A phenylalanine on a helix of 6-carboxy-5,6,7,8-tetrahydropterin synthase from Myxococcota offers its ring to a binder, amid a site built from helices, strands and loops. The binder here is a nanobody. Every structure and binding effect described is inferred by computation, not observed.

Target sequence: MARAVFTVSEEVRFCYGHRLLDYVGRCARIHGHNARVELVLGAETLDRRGFVMDFGDLEEVARRFIDDTLDHRLLLRRDDPVIPSLTAAGEVFVALDENPTAEFLARFIFEALTARAIPLKAVRFWETETSVATYEP

Starting nanobody: DVQLVESGGGVVQPGGSLRLSCVASGYPFYLLDMGWYRQAPGKEREKVAHISLFGRITYADSAKGRFTISRDESKNTVYLQMNSLRPEDTAAYYCRADTPENLRSYWGQGTLVTVSS

Predicted starting complex, target first:
Amino acid sequence: MARAVFTVSEEVRFCYGHRLLDYVGRCARIHGHNARVELVLGAETLDRRGFVMDFGDLEEVARRFIDDTLDHRLLLRRDDPVIPSLTAAGEVFVALDENPTAEFLARFIFEALTARAIPLKAVRFWETETSVATYEP
Amino acid sequence: DVQLVESGGGVVQPGGSLRLSCVASGYPFYLLDMGWYRQAPGKEREKVAHISLFGRITYADSAKGRFTISRDESKNTVYLQMNSLRPEDTAAYYCRADTPENLRSYWGQGTLVTVSS
């Protein structure tokens, strides 16, 4: 039986570049997205202040995480053959264990923030205005 | 740059236990893959245990069932709990961190573990 759950959401916008390996199509070329991420938090009960989590605290943690990892970064799978060239050029990139798809990035954000005790229910990752991947374990 | 400081090494009898600690600074800890390596005299450095930024854990065969790696985000610390120690576990133990940004690796100074009767 479903129980009533308090939920709150916070949105973070950023941009990134990426490409997908082992893929046939336009996403095999390095390209960029203006992304929107919705963090959905939930709790069955509220804290003593009446919150699931303080919106200010949530915004600060989420923005800092995105700024530290994804914002304005070139995201690549760690075995991408372009990496030696980027390293030689002194360029910055972020290496990830899997293709940096919207699906993987939603999970990446979910797992990283839950490791910091954020009570996430879901992460929704808009790669475009209309294309969204949701990670809800 | 990531800075890593190990502690917790020492001398212990066979069958004993030790807990190693490694405090990381200079990079957001939750973005680090962390690991423990060891090097016995005259041997090459070998992986003992690894814990990813997502908490995925792997162990070398020699460590399985006896050693436990864990991380405490509030203290920016990774631990290696070593139980049922054997003389062949005698080595310098090194903490390693890997950043996803530019695939950089960093090492601590090492802490010595001696298992002898």
């Amino acid at each position: 039986m479903a129980r009533a759950v308090f939920t709150v959401s916070e949105e973070v916008r950023f941009c990134y570049g990426h490409r997908l390996l082992d893929y046939v199509g336009r996403c095999a070329r390095i390209h960029g997205h203006n992304a929107r991420v919705e963090l959905v938090l939930g709790a069955e009960t509220l804290d003593r202040r009446g919150f699931v989590m303080d919106f200010g605290d949530l915004e600060e943690v989420a923005r800092r995480f995105i700024d530290d990892t994804l914002d304005h970064r070139l995201l690549l799978r760690r075995d991408d053959p372009v990496i030696p060239s980027l390293t030689a050029a002194g360029e910055v990139f972020v290496a990830l264990d899997e293709n940096p798809t919207a699906e993987f990035l939603a999970r990446f954000i979910f797992e990283a923030l839950t490791a910091r005790a954020i009570p996430l229910k879901a992460v929704r990752f808009w790669e475009t205005e209309t294309s969204v991947a949701t990670y809800e374990p | 740059d990531v800075q890593l400081v190990e502690s917790g090494g020492g001398v212990v009898q066979p069958g004993g236990s030790l807990r190693l600690s490694c405090v990381a600074s200079g990079y957001p800890f939750y973005l680090l893959d962390m690991g423990w390596y060891r090097q016995a005299p005259g041997k090459e450095r070998e992986k003992v245990a690894h814990i990813s930024l997502f908490g995925r854990i792997t162990y070398a065969d020699s460590a399985k069932g006896r050693f436990t790696i864990s991380r405490d985000e509030s203290k920016n610390t990774v631990y290696l709990q070593m139980n049922s120690l054997r003389p062949e576990d005698t080595a310098a133990y090194y903490c390693r961190a890997d950043t996803p940004e530019n695939l950089r690796s960093y090492w601590g100074q090492g802490t010595l573990v001696t298992v002898s009767s």

Numbering runs sequentially along each chain, not by an antibody scheme. Edited positions belong to the binder, and the residues they contact belong to the target. Each variant is compared with the template, the best design so far.

The first edit is N to A at position 102, in CDR3. The asparagine hydrogen-bonds to the backbone of E91 and F93 and rests against F93. Does the variant retain, exceed or fall short of the template's predicted binding? It falls far short. No reliable pose emerges, probably because alanine lacks the amide that fastens CDR3 to this loop.

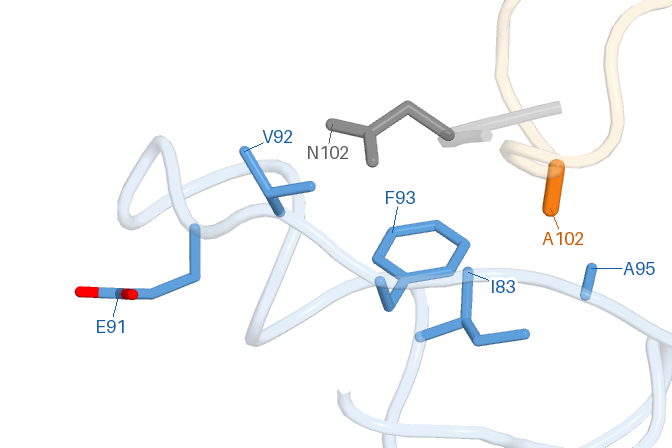
N to A at position 102, overlaid on the earlier pose near target E91 and F93, with the old side chain gray, the new one orange and target residues blue. In every panel, a dashed line is a polar contact in that particular model; the discussion ignores those that don't recur across predictions.

Next come Y to W at position 30, L to R at 31 and N to K at 102. In CDR1, Y30 contacts F65 and R116 and hydrogen-bonds to D68, while L31 lies against F65, D68 and T69; N102 holds the loop. Might poorer binding be expected? Yes, far poorer. The model cannot place this variant confidently. Losing the asparagine may suffice, but the edits cannot be separated.

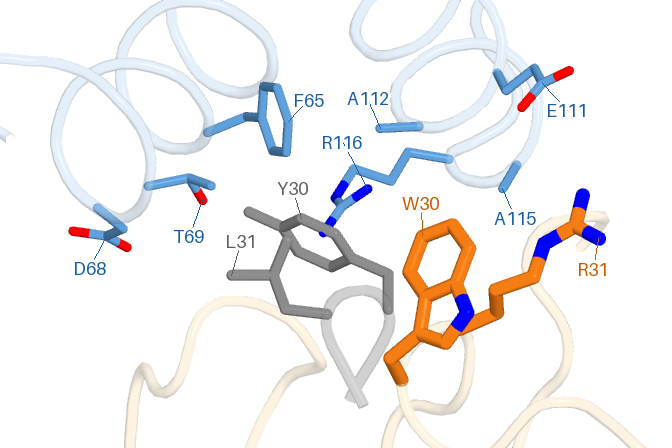
Y to W at position 30 and L to R at 31, near target F65, D68 and T69.

Consider P to D at position 28, L to F at 31 and D to E at 33. P28 grazes D68, L31 meets the F65 helix, and D33 skims R78. Would predicted binding get stronger? No, it would stay about the same, so the edits are dropped. D28 forms a salt bridge with R116, E33 forms one with R78, and F31 contacts T69, V94 and F108. Possibly offsetting this, E33 approaches the like-charged D97, and binder Y30 trades F65 and R116 for A112 and A115.

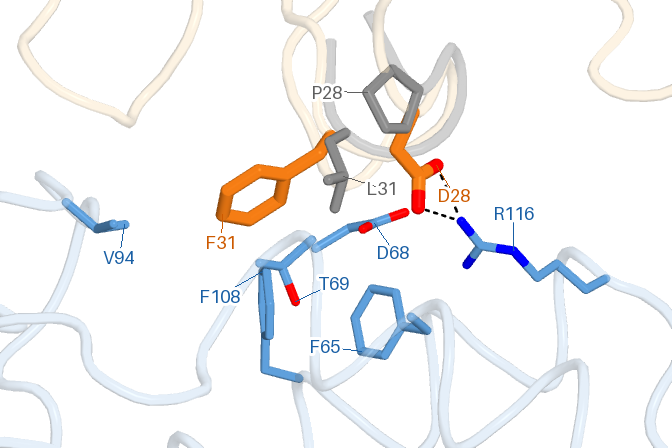
L to F at position 31 and P to D at 28, near target T69, F108 and R116.

Take D to E at position 33, E to D at 101 and N to Y at 102. D33 skims R78, E101 pairs with R73 and touches V92, and N102 bonds to the loop backbone. Which way does predicted binding move? Sharply downward. There is no dependable pose, and replacement of the asparagine is again a suspect, though not isolated.

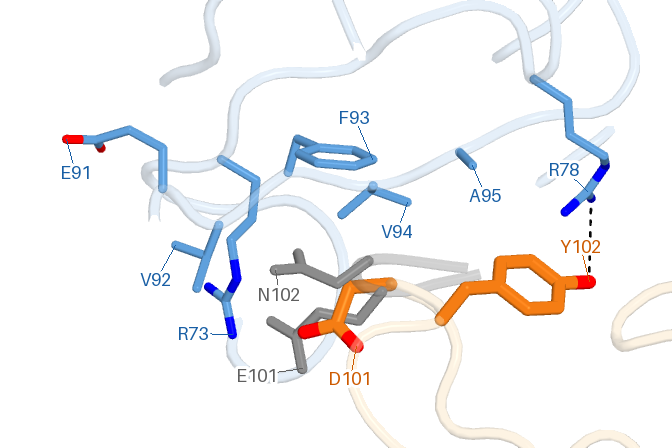
N to Y at position 102 and E to D at 101, near target R73, E91 and F93.

In CDR2, glycine 55 has no steady contact. Does G to L at position 55 raise predicted binding? It does, and the variant becomes the template. Leucine settles against A115, plausibly covering a small nonpolar patch. The backbones of binder Y30 and L53 also gain hydrogen bonds to R116, although binder R71 now lies near that same positive charge.

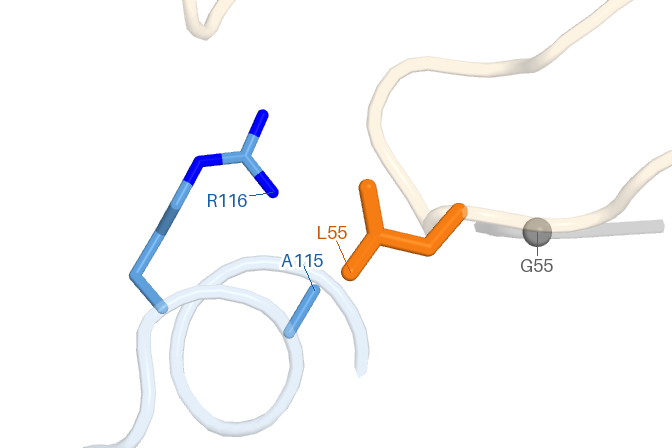
G to L at position 55, beside target A115 and R116.

That leucine rests on A115. With L to V at position 55, is the template's predicted binding retained, exceeded or missed? The variant falls short. Valine only brushes A115, suggesting that it lacks the necessary reach. Binder R56 also comes close to the target's positive R107.

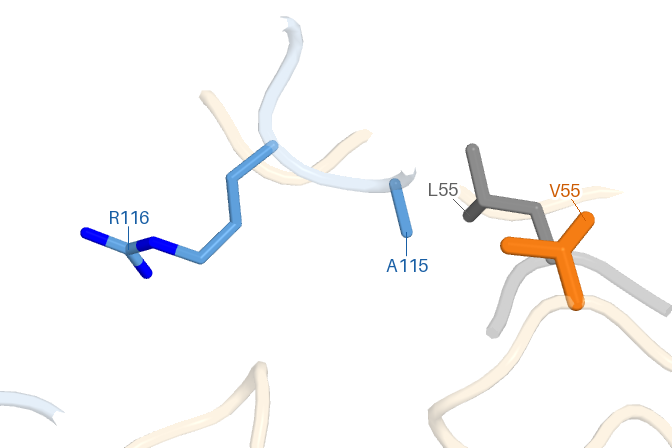
L to V at position 55, beside target A115 and R116.

In CDR3, L103 nestles among R78, I83, F93 and A95. Might L to M at position 103 be expected to weaken binding? No; binding should be similar, and leucine stays. Methionine loses I83 but keeps the others, so a flexible nonpolar chain seems an adequate substitute.

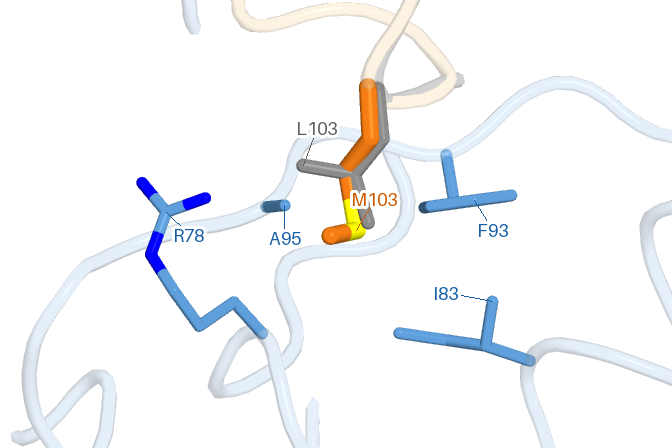
L to M at position 103, among target R78, I83, F93 and A95.

Y30 contacts F65 and R116, bonding to D68 through its side chain and to R116 through its backbone. Would Y to F at position 30 strengthen predicted binding? No, it would weaken greatly. The ring contacts and backbone bond survive, but the bond to D68 goes with the hydroxyl. In this template, that bond appears important.

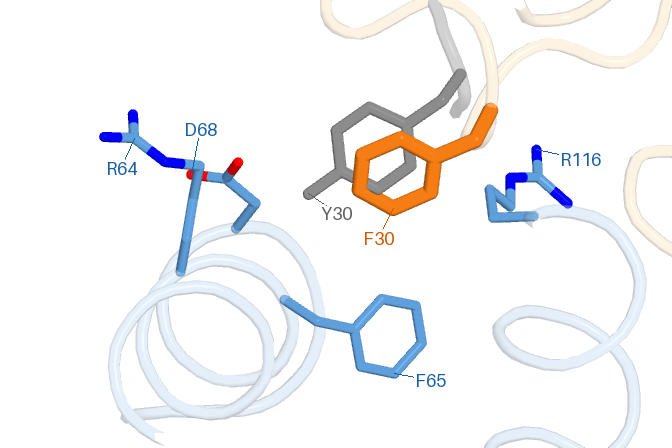
Y to F at position 30, near target F65, D68 and R116.

Now try L to F at position 103, where leucine touches R78, I83, F93 and A95. In which direction does modelled binding change? Downward. Phenylalanine keeps only R78 and A95; its rigid ring probably fits this recess less well than a flexible chain.

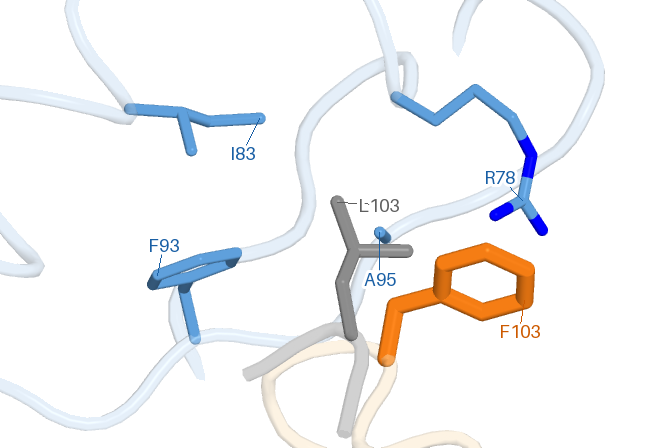
L to F at position 103, among target R78, I83, F93 and A95.

L53, in CDR2, hydrogen-bonds to R116 through its backbone. Does L to Y at position 53 raise predicted binding? It doesn't; it lowers it greatly. Tyrosine reaches F108, but the backbone bond disappears, binder F54 leaves F108, and binder R56 loses a salt bridge with E111. The new side chain seems to unsettle the whole loop.

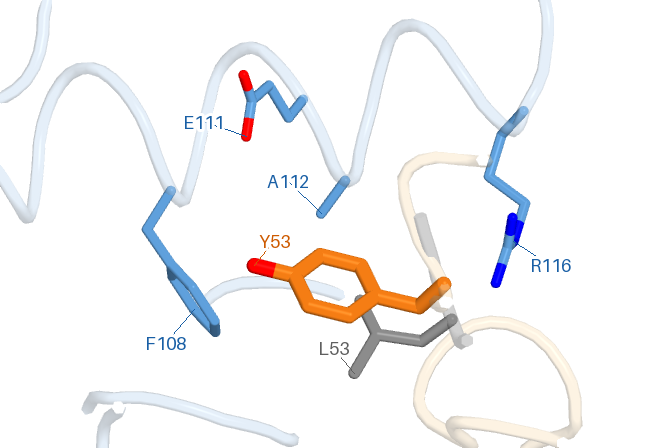
L to Y at position 53, near target F108, E111 and R116.

P100, in CDR3, shares a backbone hydrogen bond with A95. How does P to M at position 100 compare with the template in predicted binding? It exceeds it and is carried forward. Methionine preserves the bond and extends to F108, likely adding nonpolar contact that compact proline cannot make.

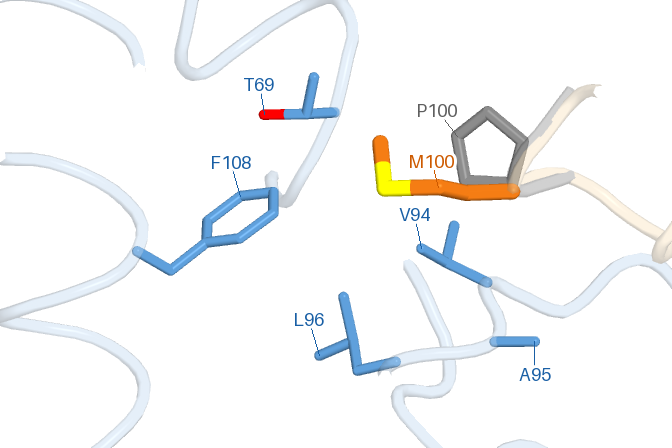
P to M at position 100, near target A95 and F108.

Combine Y to F at position 30, S to D at 52 and L to F at 53. Y30 bonds to D68 and R116 and leans on the latter, S52 has no steady contact, and L53 bonds to R116. Might this variant be expected to bind more poorly? No; it should bind better, and all three edits enter the template.

F53 lies against F65, F108 and A112, and F30 against D68 and T69, both keeping their backbone bonds to R116. D52 makes no lasting contact, and binder L31 leaves the F65 helix. The edit at 30 was costly alone, so its effect evidently depends on context. Nonpolar packing by F53 may compensate, but no single edit can take the credit.

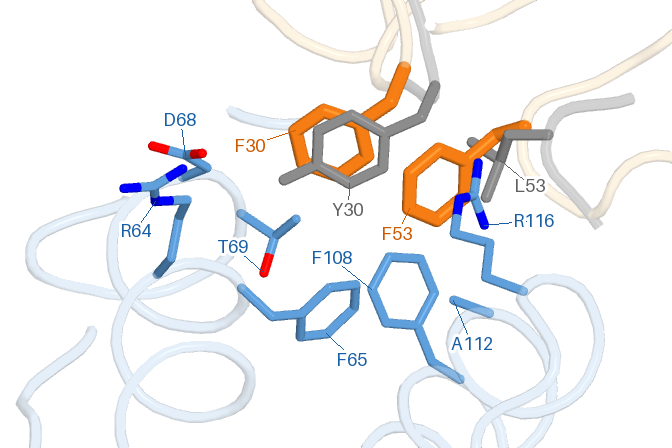
Y to F at position 30 and L to F at 53, near target F65, D68, F108 and R116.

F53 now spans F65, F108 and A112 and bonds to R116. If the binder carried F to Y at position 53, would predicted binding get stronger? No, it would weaken greatly. Tyrosine keeps F108 and A112 but loses F65 and the backbone bond. Its hydroxyl probably suits this nonpolar hollow poorly, consistent with the earlier tyrosine here.

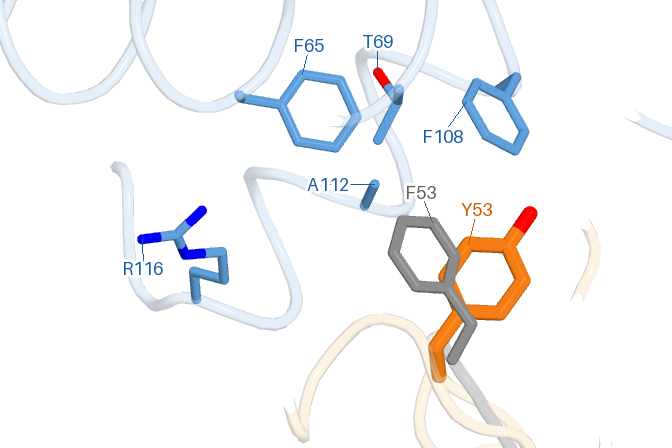
F to Y at position 53, among target F65, F108, A112 and R116.

L55 still rests on A115. Which way does L to F at position 55 shift predicted binding? There is no clear shift, and leucine remains. The ring covers A115 and also meets R116, suggesting that reaching A115 matters more than extra bulk.

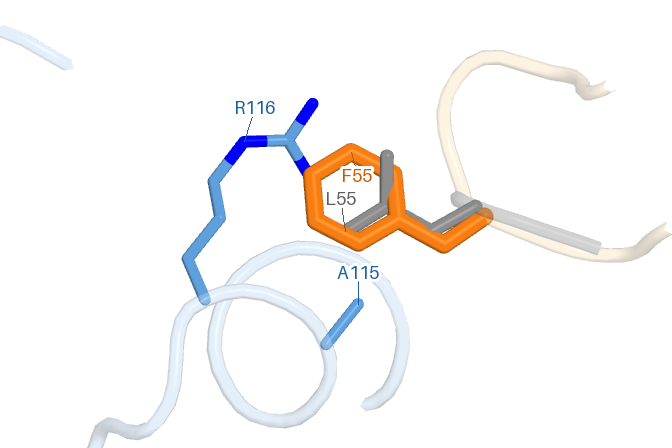
L to F at position 55, beside target A115 and R116.

F54, in CDR2, sits against F108, E111 and A112. Does F to G at position 54 raise predicted binding? It doesn't; it lowers it greatly. Glycine merely grazes E111 and A115, and binder F53 loses F65. The missing ring probably both covers the helix and supports its neighbor.

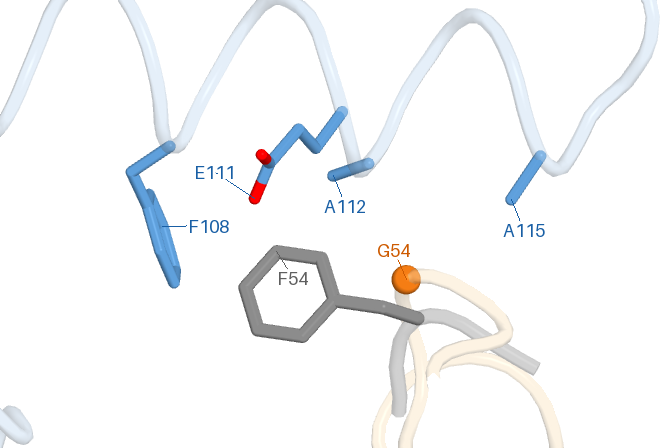
F to G at position 54, near target F108, E111 and A112.

Consider F to G at position 54, L to S at 55 and E to W at 101. The old residues touch the F108 helix, A115 and V92, respectively. Does this variant match, exceed or fall short of the template's predicted binding? It falls far short, with no trustworthy pose. The glycine is already damaging alone, so little can be said about the other edits.

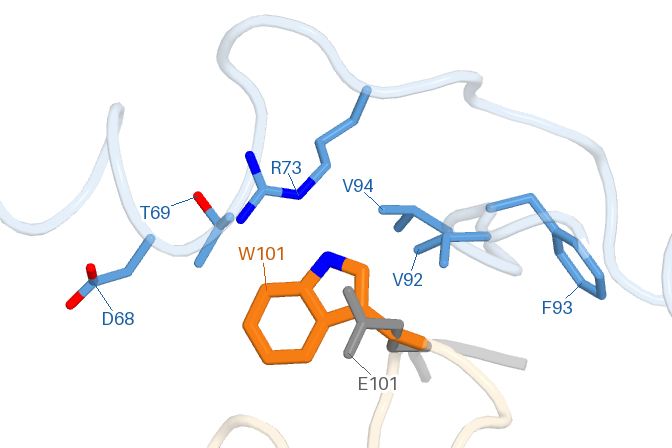
E to W at position 101, near target R73 and V92.

Take F to Y at position 30, L to Y at 55 and L to I at 103. F30 contacts D68, T69 and R116, L55 covers A115, and L103 meets I83, F93 and A95. Might poorer binding be expected? Yes, it is. Y30 regains the bond to D68 and I103 keeps leucine's partners, but Y55 only skims A115 and R116. That looser fit may contribute, though the cause is not isolated.

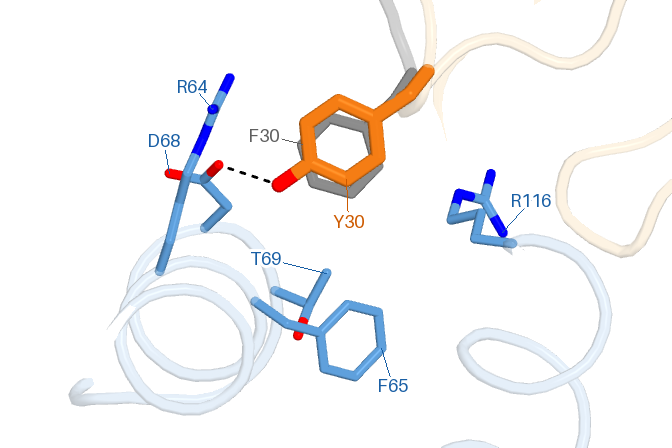
F to Y at position 30, near target D68, T69 and R116.

L103 lies against I83, F93 and A95. Would L to T at position 103 strengthen predicted binding? No, it would weaken instead. Threonine only brushes R78, F93 and A95, and is probably too short and polar to fill the space.

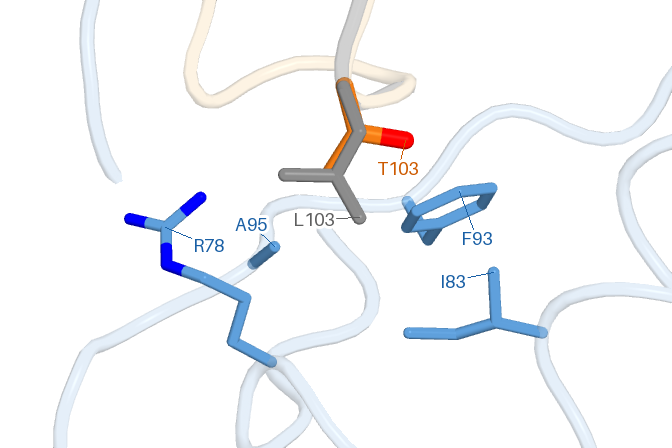
L to T at position 103, among target R78, I83, F93 and A95.

The best design carries Y to F at position 30, S to D at 52, L to F at 53, G to L at 55 and P to M at 100. Its interface is modelled with confidence, and it is predicted to bind far better than the starting nanobody.

Final sequence: DVQLVESGGGVVQPGGSLRLSCVASGYPFFLLDMGWYRQAPGKEREKVAHIDFFLRITYADSAKGRFTISRDESKNTVYLQMNSLRPEDTAAYYCRADTMENLRSYWGQGTLVTVSS

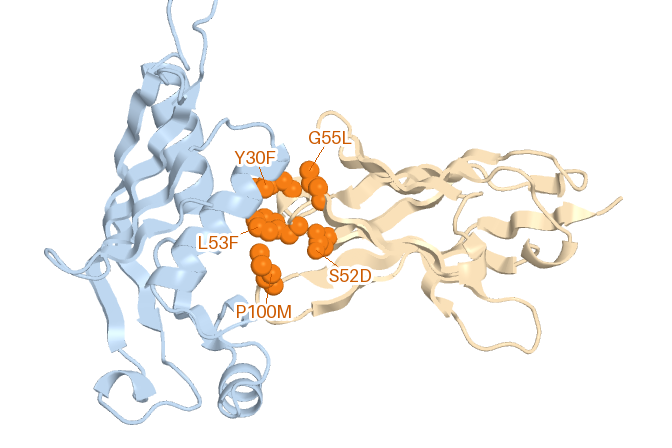
The final complex, with the target pale blue, the binder pale orange and side chains that differ from the start as orange spheres.

The predictions favor nonpolar coverage of the target's helices around F108: phenylalanines at binder positions 53 and 54, methionine at 100, and leucine or phenylalanine at 55 to reach A115. They also favor backbone hydrogen bonds from 30 and 53 to R116 and from 100 to A95. Position 30 does well with an aromatic ring, with phenylalanine favored only alongside D52 and F53. At the target's loops, the preference is for asparagine at 102 to bond with the backbone of E91 and F93, and leucine or methionine at 103 against F93 and A95.

The same predictions argue against replacing N102, and against tyrosine at 53, glycine at 54, valine at 55, and phenylalanine or threonine at 103. Added salt bridges bring no clear computed gain: the one between binder E101 and target R73 even returns in several weaker variants. Close nonpolar fit and intact backbone bonds appear to matter more.